The antibody Fv described here covers a mostly loop-built surface of a DUF2316 domain-containing protein from an unclassified Enterococcus. The patch brings together the target's N-terminus, a partly hydrophobic middle segment and a loop bearing consecutive tyrosine, tryptophan and phenylalanine residues. All structures and binding effects below come from computation, with nothing measured.

Target sequence: MSLTPQEMQATRTSFQENITLLNQSFEEIAQALNTSAAYVQAVANLDAVHIEDPWILKNYLEGQLQHSGKKPIPFTALKGDFHQYWFLDSQRIESGKLERSN

Starting Fv: VH: EVQLVESGGGLVQPGRSLKLSCLASGSTSGIRVLKWIRQAPGKGLEWVASITVSTGTTYYADTVKGRFTISRDNARNTLYLQMTSLRSEDTALYYCAAGVVLSLFDPRFFWGPGTVVTVSS VL: EIVLTQSPTTMAASPGEKVTLNCLASSSLEEVTWYQQKSGASPKLWIYGTSNLASGVPNRFSGSGSGTSYSLAISSMEAEDVATYYCLHDLSVELVTFGAGTKLELK

This is the structural model for those sequences.
């Protein structure tokens, strides 16, 4: 999935809106995803190390918002069944952990 | 970049077998999927088979299922297509293609030049 | 199963004419990739991610579309643009779906 600069900016905006709506700190998100607060911010800004990492953060935010009774703000570019994409490791995404890359 | 070179094509009689190879070289660590695609003379492109790098899962077009087997040797960076019970309609230029993640949002395919298979009496 | 229908099957254009080639999908897609194939040559990646020109592709080419409807456009036809253009959807591990191609000729 190739993202245009416009799609990348829309995705960054969606991350910021969902994080604000969830009302968790970056430290809380980072602990849930087994990483640092700085790396959570990097993933939300699409400066991730792995192509899977934005999908992991997306799934976390959507799941937490649903459990809080809040409606997630939709993503326009990170959509479709990630299990079907050849460029995504679905096992990594299903792990739900960002874990730093070396 | 990734470079792909197919080999093993040739002229064979119907009912016979042939094994194609594809050697991957260059920046191969980003390869996530390998595929065989063919083009019969004067016809369009047709997907034949795929294999994932991470799990080794294989997929086949209905037209070749049961007759062709895709496999790879990770240590040699080589993709194979074992073809059996060959038919005249299998005559085509066979391409090897690799799906590669170049950067965070840049998944692309690279193709080899192809190897010719002719099935004729 | 996703079916890609390209239209027209054959198109002729005079030098300088605007050209539009269409690709219609049987169900909604995330993106489409275009390949150019000249007679006697291997297919070349032309447009990826619906609208991004591959390296070396002239700026007179553009790609657009979403959902089920996609197009490749040439703002001003040149003789070197004579080729068959294939649309394809190849994000899936299982299937690679190719359109049948549109043959573009000089008028």
């Amino acid at each position: 999935m190739s993202l245009t600069p416009q799609e990348m900016q829309a995705t960054r905006t969606s991350f910021q809106e969902n994080i604000t709506l969830l009302n968790q700190s970056f430290e809380e998100i980072a602990q849930a995803l087994n990483t640092s607060a700085a790396y959570v911010q990097a993933v939300a800004n699409l400066d991730a190390v792995h192509i899977e990492d934005p999908w992991i953060l997306k799934n976390y935010l959507e799941g937490q918002l649903q459990h809080s009774g809040k409606k997630p703000i939709p993503f326009t570019a990170l959509k479709g069944d990630f299990h079907q994409y050849w460029f995504l490791d679905s096992q990594r995404i299903e792990s739900g952990k960002l874990e730093r890359s070396n | 970049e990734v470079q792909l070179v197919e080999s093993g094509g040739g002229l064979v009689q119907p009912g016979r077998s042939l094994k194609l190879s594809c050697l991957a070289s260059g920046s191969t660590s980003g390869i996530r999927v390998l595929k065989w695609i063919r083009q019969a003379p004067g016809k369009g492109l047709e997907w034949v088979a795929s294999i994932t790098v991470s799990t080794g899962t294989t997929y086949y077009a209905d037209t070749v299922k049961g007759r062709f087997t895709i496999s790879r040797d990770n240590a040699r960076n080589t993709l194979y297509l074992q073809m059996t019970s060959l038919r005249s309609e299998d005559t085509a230029l066979y391409y090897c293609a690799a799906g590669v993640v170049l950067s965070l949002f840049d998944p692309r395919f690279f193709w080899g030049p192809g190897t010719v298979v002719t099935v004729s009496s | 199963e996703i079916v890609l229908t390209q239209s027209p099957t054959t198109m002729a254009a005079s030098p300088g004419e605007k050209v539009t080639l269409n690709c219609l999908a049987s169900s909604s897609l995330e993106e489409v990739t275009w390949y150019q194939q000249k007679s006697g040559a291997s297919p070349k990646l032309w447009i990826y991610g619906t609208s991004n020109l591959a390296s070396g592709v002239p700026n007179r080419f553009s790609g657009s579309g979403s959902g089920t409807s996609y197009s490749l456009a040439i703002s001003s036809m040149e003789a070197e643009d004579v080729a068959t253009y294939y649309c394809l959807h190849d994000l899936s591990v299982e299937l690679v779906t190719f359109g049948a191609g549109t043959k573009l000729e000089l008028k």

Numbering runs sequentially along each chain, following no antibody scheme. Binder residues are marked heavy-chain or light-chain, and all other numbered residues belong to the target.

At the start, CDR-H3 spreads hydrophobic side chains across the patch, while heavy-chain Arg32 forms a salt bridge with Glu52 and lies against Trp86 and Phe87. CDR-L1 meets the target's N-terminus, and CDR-L3 hydrogen-bonds along the aromatic loop. Each mutant is built on the running best and compared with it.

The first mutant carries light-chain p.Asp90Ser, at a CDR-L3 position whose backbone hydrogen-bonds to Trp86. Predicted affinity rises, and this becomes the running best. Serine keeps the bond, while light-chain Glu31 gains contact with Met1 and heavy-chain Leu104 loses Leu46. These shifts do not clearly explain the gain.

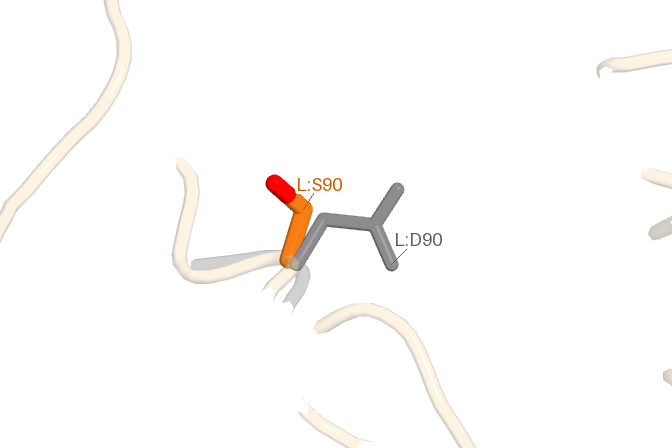
Light-chain p.Asp90Ser, with the old side chain gray and the new one orange; target residues, blue in the close-ups, are too distant to be drawn here. Each close-up shows one of several predicted models, with close polar atoms joined by dashes; only those that persist from model to model count as bonds in the text.

Next, light-chain p.Glu31Tyr is paired with light-chain p.Ser90Leu. The CDR-L1 glutamate touches Met1 and hydrogen-bonds to the Ser2 backbone, and the serine has its backbone bond to Trp86. Predicted binding is much weaker. Leucine keeps that bond, but tyrosine exchanges Ser2 for Lys79 and the Ala77 backbone, and light-chain Glu30 loses its Met1 contact and Tyr85 hydrogen bond. New CDR-H3 bonds to Ser2 and Leu3 apparently cannot offset a disturbed CDR-L1, the leucine's bulk, or both.

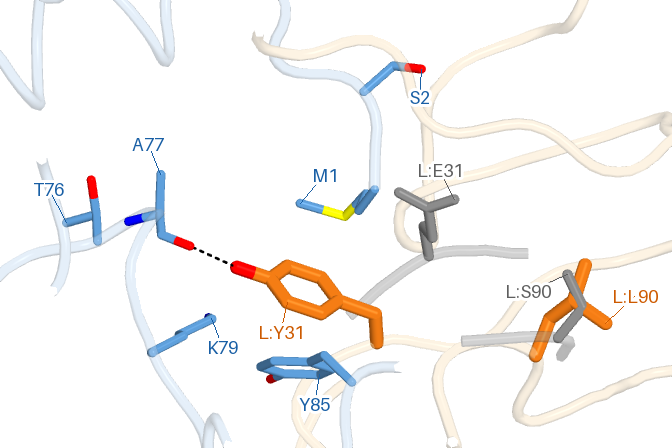
Light-chain p.Glu31Tyr and p.Ser90Leu, with target Met1, Ser2, Ala77, Lys79 and Tyr85.

Heavy-chain p.Gly99Ala comes with light-chain p.Val93Phe. The CDR-H3 glycine only grazes Trp86, while the CDR-L3 valine rests against Gln84 and Trp86 and shares a backbone hydrogen bond with Gln84. Predicted affinity falls sharply. The mutant cannot be placed reliably on the target, so its contacts are unknown. Either larger side chain might crowd the aromatic loop.

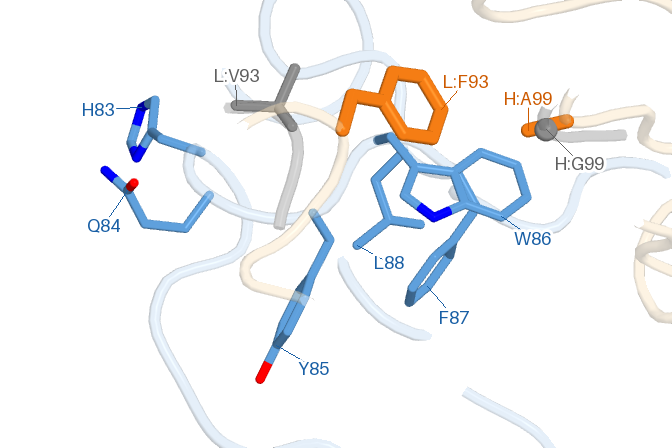
Light-chain p.Val93Phe and heavy-chain p.Gly99Ala, overlaid on the earlier pose beside target His83 to Leu88.

Heavy-chain p.Gly99Trp changes only that glycine at the edge of Trp86. This mutant is expected to be a far weaker binder, and no dependable binding arrangement emerges. Glycine takes up little room and allows unusual backbone angles, and the loop may need either property.

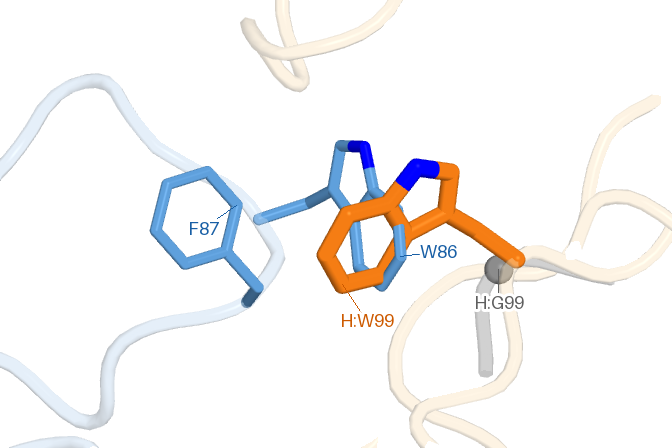
Heavy-chain p.Gly99Trp, overlaid on the earlier pose beside target Trp86 and Phe87.

Heavy-chain p.Pro107Trp replaces a CDR-H3 proline lying against Met1, Trp86 and Phe87, while light-chain p.Glu30Met replaces a CDR-L1 glutamate that touches Met1 and hydrogen-bonds to Tyr85. The pair is predicted to be harmful. Tryptophan keeps the aromatic contacts and reaches Ile51, and methionine touches Tyr85 without the bond. Both positions lose Met1, as does light-chain Leu91, suggesting a looser hold on the N-terminus.

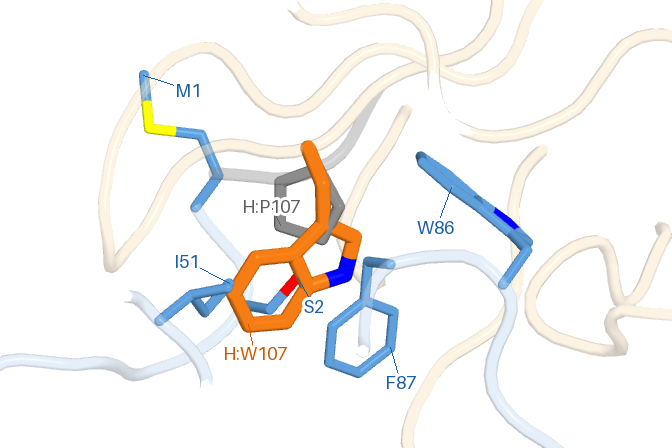
Heavy-chain p.Pro107Trp, with target Met1, Ser2, Ile51, Trp86 and Phe87.

Light-chain p.Glu31His alters the glutamate that contacts Met1 and the Ser2 backbone. Predicted affinity falls steeply. Histidine merely brushes Glu7, and light-chain Glu30 again loses Met1 and its bond to Tyr85. A carboxylate is a good acceptor for a backbone amide, and the ring seems unable to take over that role.

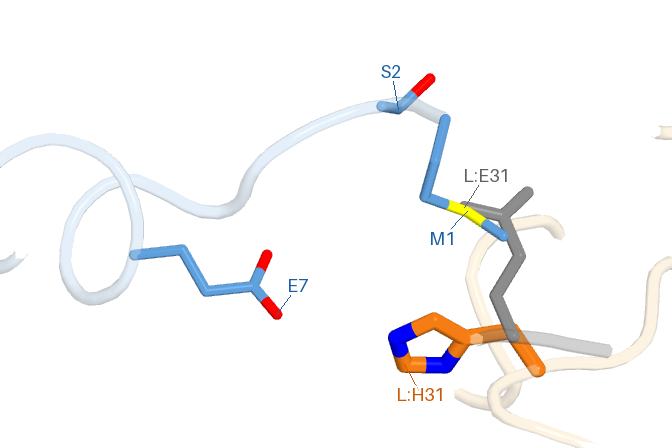
Light-chain p.Glu31His, with target Met1, Ser2 and Glu7.

In CDR-H3, heavy-chain p.Phe109Glu replaces a ring that sits against Trp86. The swap is predicted to be very harmful. Glutamate finds no lasting contact with the target, so the likely cost is lost nonpolar cover for the tryptophan, perhaps compounded by an unpaired charge.

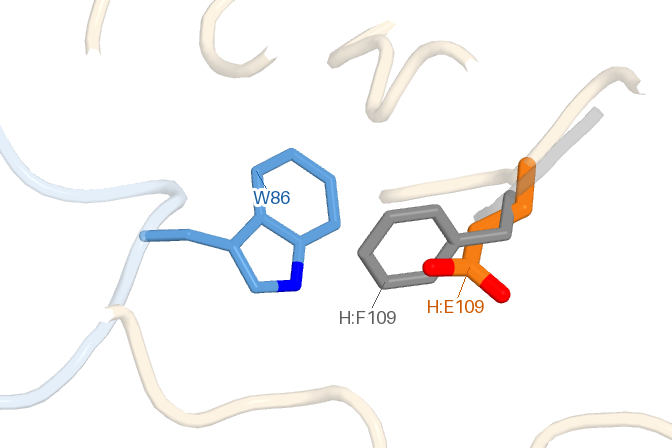
Heavy-chain p.Phe109Glu, with target Trp86.

Heavy-chain p.Val100His and p.Pro107Ile both lie in CDR-H3. The valine scarcely reaches Trp86, whereas the proline contacts Met1, Trp86 and Phe87. Predicted affinity is about unchanged, and the running best stays. Histidine remains peripheral, while isoleucine keeps the proline's partners and adds a backbone hydrogen bond to Ser2, plausibly through the amide hydrogen that proline lacks. The swaps may each be neutral or may cancel.

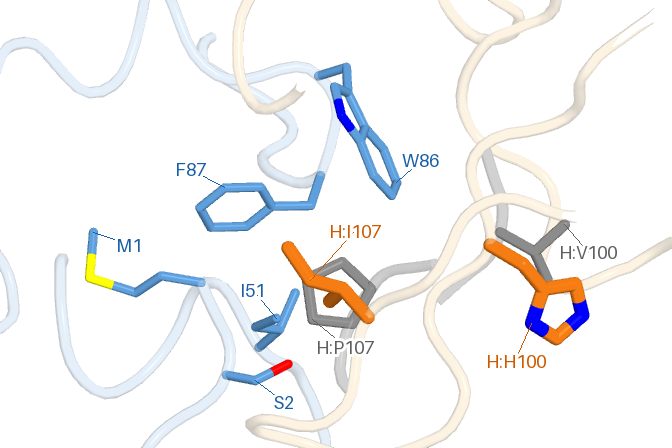
Heavy-chain p.Pro107Ile and p.Val100His, with target Met1, Ser2, Ile51, Trp86 and Phe87.

Light-chain p.Ser90Tyr and p.Val93Leu change CDR-L3 residues whose backbones bond to Trp86 and Gln84, respectively. Predicted binding is far weaker. Both bonds survive, tyrosine now leans on Trp86, and leucine adds Tyr85, so the local contacts do not explain the drop. Strain from the added bulk is one possibility.

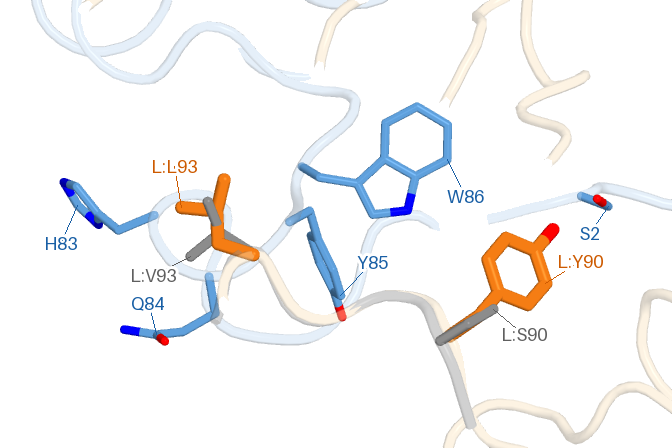
Light-chain p.Val93Leu and p.Ser90Tyr, with target Ser2 and His83 to Trp86.

Heavy-chain p.Gly99Tyr puts a phenol ring where glycine just skims Trp86. Predicted affinity falls a long way, and the model of the complex is too uncertain to read. Together with the alanine and tryptophan mutants, this suggests little tolerance for a side chain here, although alanine is never tested alone.

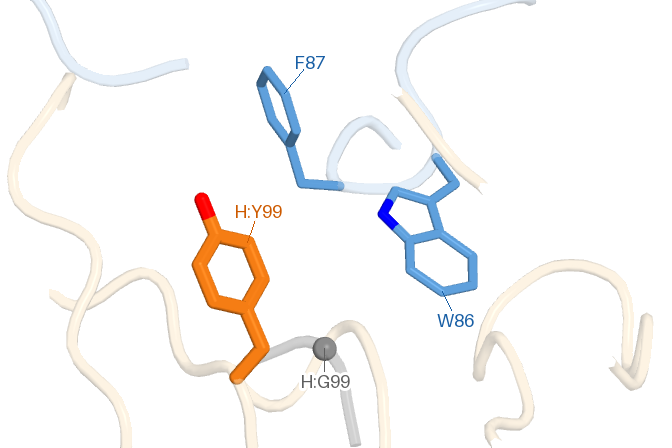
Heavy-chain p.Gly99Tyr, with target Trp86 and Phe87.

Light-chain p.Gly49Met accompanies light-chain p.Leu91Val. The CDR-L2 glycine lies at the fringe of Ser2, and the CDR-L3 leucine touches Met1, Tyr85 and Phe87 while bonding backbone to backbone with Trp86. The result is expected to be a much weaker binder. Methionine settles against Ser2, but the shorter valine misses Met1, as do light-chain Glu30 and Glu31. Uncovering Met1 is a plausible cause, though either swap could be responsible.

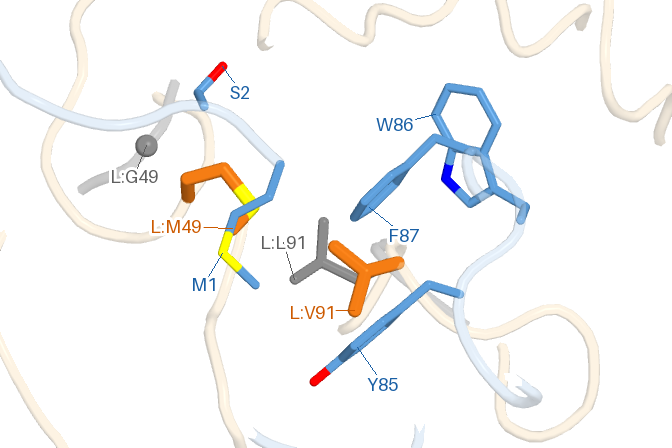
Light-chain p.Leu91Val and p.Gly49Met, with target Met1, Ser2 and Tyr85 to Phe87.

Light-chain p.Ser92Lys lengthens a CDR-L3 residue in faint contact with Gln84 and Trp86. Predicted affinity falls. Lysine hydrogen-bonds to Gln84 and lies along it and Tyr85, so the contacts offer no explanation. Confining a flexible, charged side chain may cost more than it returns here.

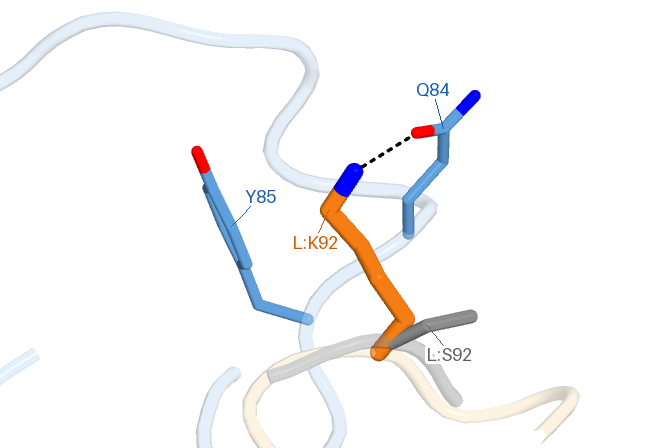
Light-chain p.Ser92Lys, with target Gln84 and Tyr85.

Another mutant combines heavy-chain p.Gly99Trp, beside Trp86, with light-chain p.Leu91Phe, at the leucine touching Met1, Tyr85 and Phe87. Predicted binding is much weaker, with no trustworthy placement on the target. The tryptophan swap does this alone, so little can be learned about the phenylalanine.

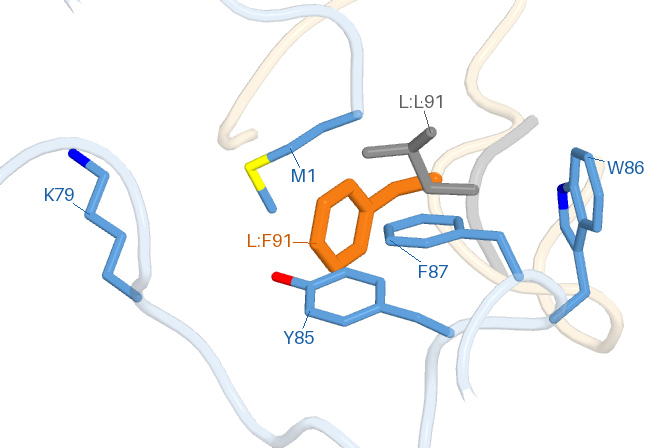
Light-chain p.Leu91Phe, overlaid on the earlier pose beside target Met1, Lys79 and Tyr85 to Phe87.

Heavy-chain p.Ser54Arg changes a CDR-H2 serine with no consistent target partner, and heavy-chain p.Pro107Val changes the proline against Met1, Trp86 and Phe87. Predicted affinity rises, and both swaps enter the running best. Arginine forms a salt bridge with Asp89 and a hydrogen bond to Gln91. Valine retains the proline's contacts and bonds through its backbone to Ser2, while heavy-chain Phe105 gains a backbone bond with Leu3. The new charge pair and the closer pairing with the N-terminus may both contribute.

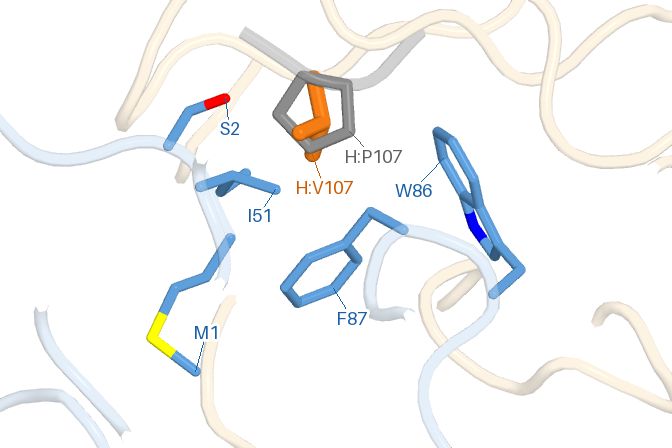
Heavy-chain p.Pro107Val, with target Met1, Ser2, Ile51, Trp86 and Phe87.

Light-chain p.Leu91Ile moves the branch point of the side chain that meets Met1, Tyr85 and Phe87. The swap is predicted to be harmful. Isoleucine holds the aromatic loop but loses Met1, along with light-chain Glu30 and Glu31. This echoes the valine at the same position and suggests that leucine's shape helps seat Met1.

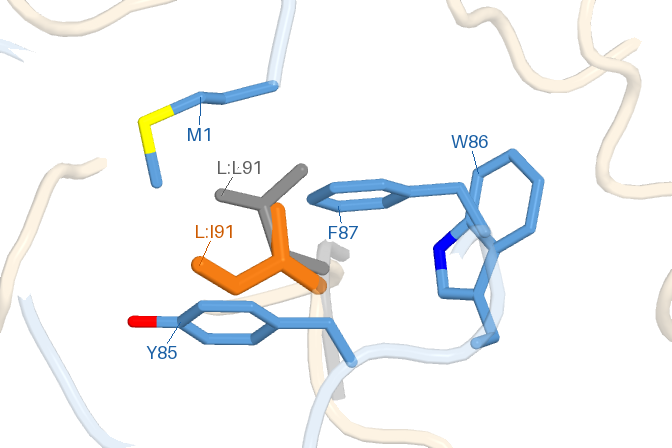
Light-chain p.Leu91Ile, with target Met1 and Tyr85 to Phe87.

Light-chain p.Ser90Asp restores the starting residue at the backbone bond to Trp86, while light-chain p.Val93Lys replaces the valine against Gln84 and Trp86. Predicted binding is stronger, making this the running best. The existing contacts persist, and lysine adds contact with Tyr85 and a hydrogen bond to the His83 backbone. Its long stem and terminal amine seem suited to passing the rings and reaching a carbonyl. Since the earlier predictions prefer serine to aspartate, lysine is the likelier contributor, but no mutant isolates it.

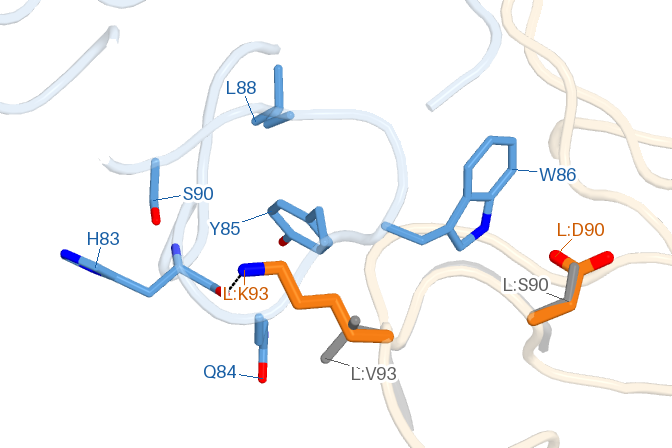
Light-chain p.Val93Lys and p.Ser90Asp, with target His83 to Trp86, Leu88 and Ser90.

Light-chain p.Ser51Pro, at a CDR-L2 serine that hardly meets Thr4, is joined by light-chain p.Lys93Leu, at the lysine bonded to His83. This mutant is expected to be a weaker binder. Proline makes fuller contact with Thr4, and leucine keeps Gln84, Tyr85 and Trp86 but loses the His83 bond. That loss or a stiffened CDR-L2 could account for the decline.

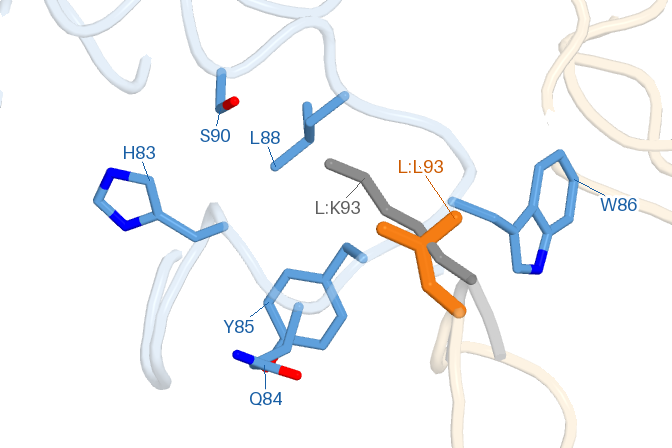
Light-chain p.Lys93Leu, with target His83 to Trp86, Leu88 and Ser90.

Heavy-chain p.Phe109Tyr adds a hydroxyl to the ring against Trp86, and light-chain p.Lys93Ile replaces the lysine spanning His83 to Trp86. Together they are predicted to be harmless but bring no clear gain, so neither is kept. Tyrosine stays against Trp86 and hydrogen-bonds to it. Isoleucine gives up His83 and Tyr85, and light-chain Glu31 loses Met1 and Ser2, so gains and losses may balance.

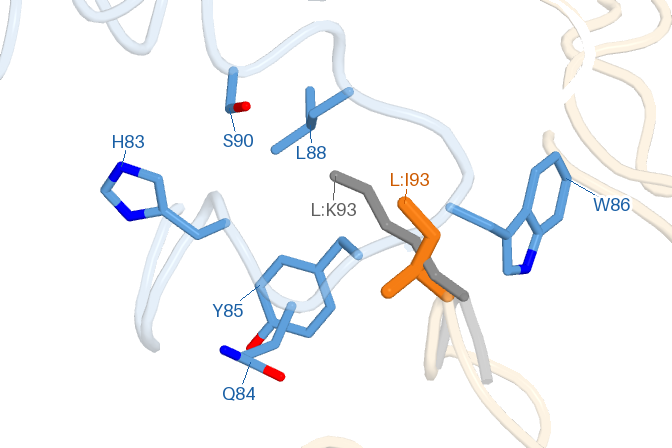
Light-chain p.Lys93Ile, with target His83 to Trp86, Leu88 and Ser90.

The best design overall carries heavy-chain p.Ser54Arg, heavy-chain p.Pro107Val and light-chain p.Val93Lys, with light-chain Asp90 back as it began. Its predicted binding is much stronger than that of the starting Fv, and its interface is modelled with confidence.

Final Fv: VH: EVQLVESGGGLVQPGRSLKLSCLASGSTSGIRVLKWIRQAPGKGLEWVASITVRTGTTYYADTVKGRFTISRDNARNTLYLQMTSLRSEDTALYYCAAGVVLSLFDVRFFWGPGTVVTVSS VL: EIVLTQSPTTMAASPGEKVTLNCLASSSLEEVTWYQQKSGASPKLWIYGTSNLASGVPNRFSGSGSGTSYSLAISSMEAEDVATYYCLHDLSKELVTFGAGTKLELK

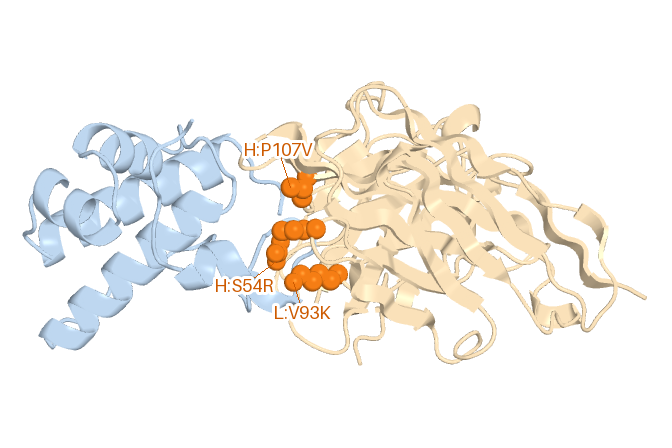
The whole final complex, with the target pale blue, the binder pale orange and the side chains that differ from the start as orange spheres.

The predictions favor a binder that holds the target's aromatic loop and N-terminus together. Around Trp86 and Phe87, that means an aromatic ring at heavy-chain position 109 and leucine at light-chain position 91, which also reaches Met1. A branched aliphatic residue such as valine at heavy-chain position 107 touches both regions and leaves its backbone free to bond with Ser2. Glutamates at light-chain positions 30 and 31 cover Met1 and bond to Tyr85 and Ser2, with the more direct evidence for the latter position. Heavy-chain Arg32, paired with Glu52, and the hydrophobic heavy-chain Val101, Leu104 and Phe105 also carry the modelled interface, though no mutant tests them.

At the rim, the predictions favor long, basic side chains with a partner in reach: heavy-chain Arg54 for Asp89 and Gln91, and light-chain Lys93 for the His83 backbone, each supported only as part of a pair of swaps. They disfavor a side chain at heavy-chain position 99, an acid at heavy-chain position 109, lysine at light-chain position 92 and, less certainly, bulk at light-chain position 90. Swaps that pull several binder residues away from Met1 are also best avoided, since predicted affinity falls in those mutants even when they gain contacts elsewhere.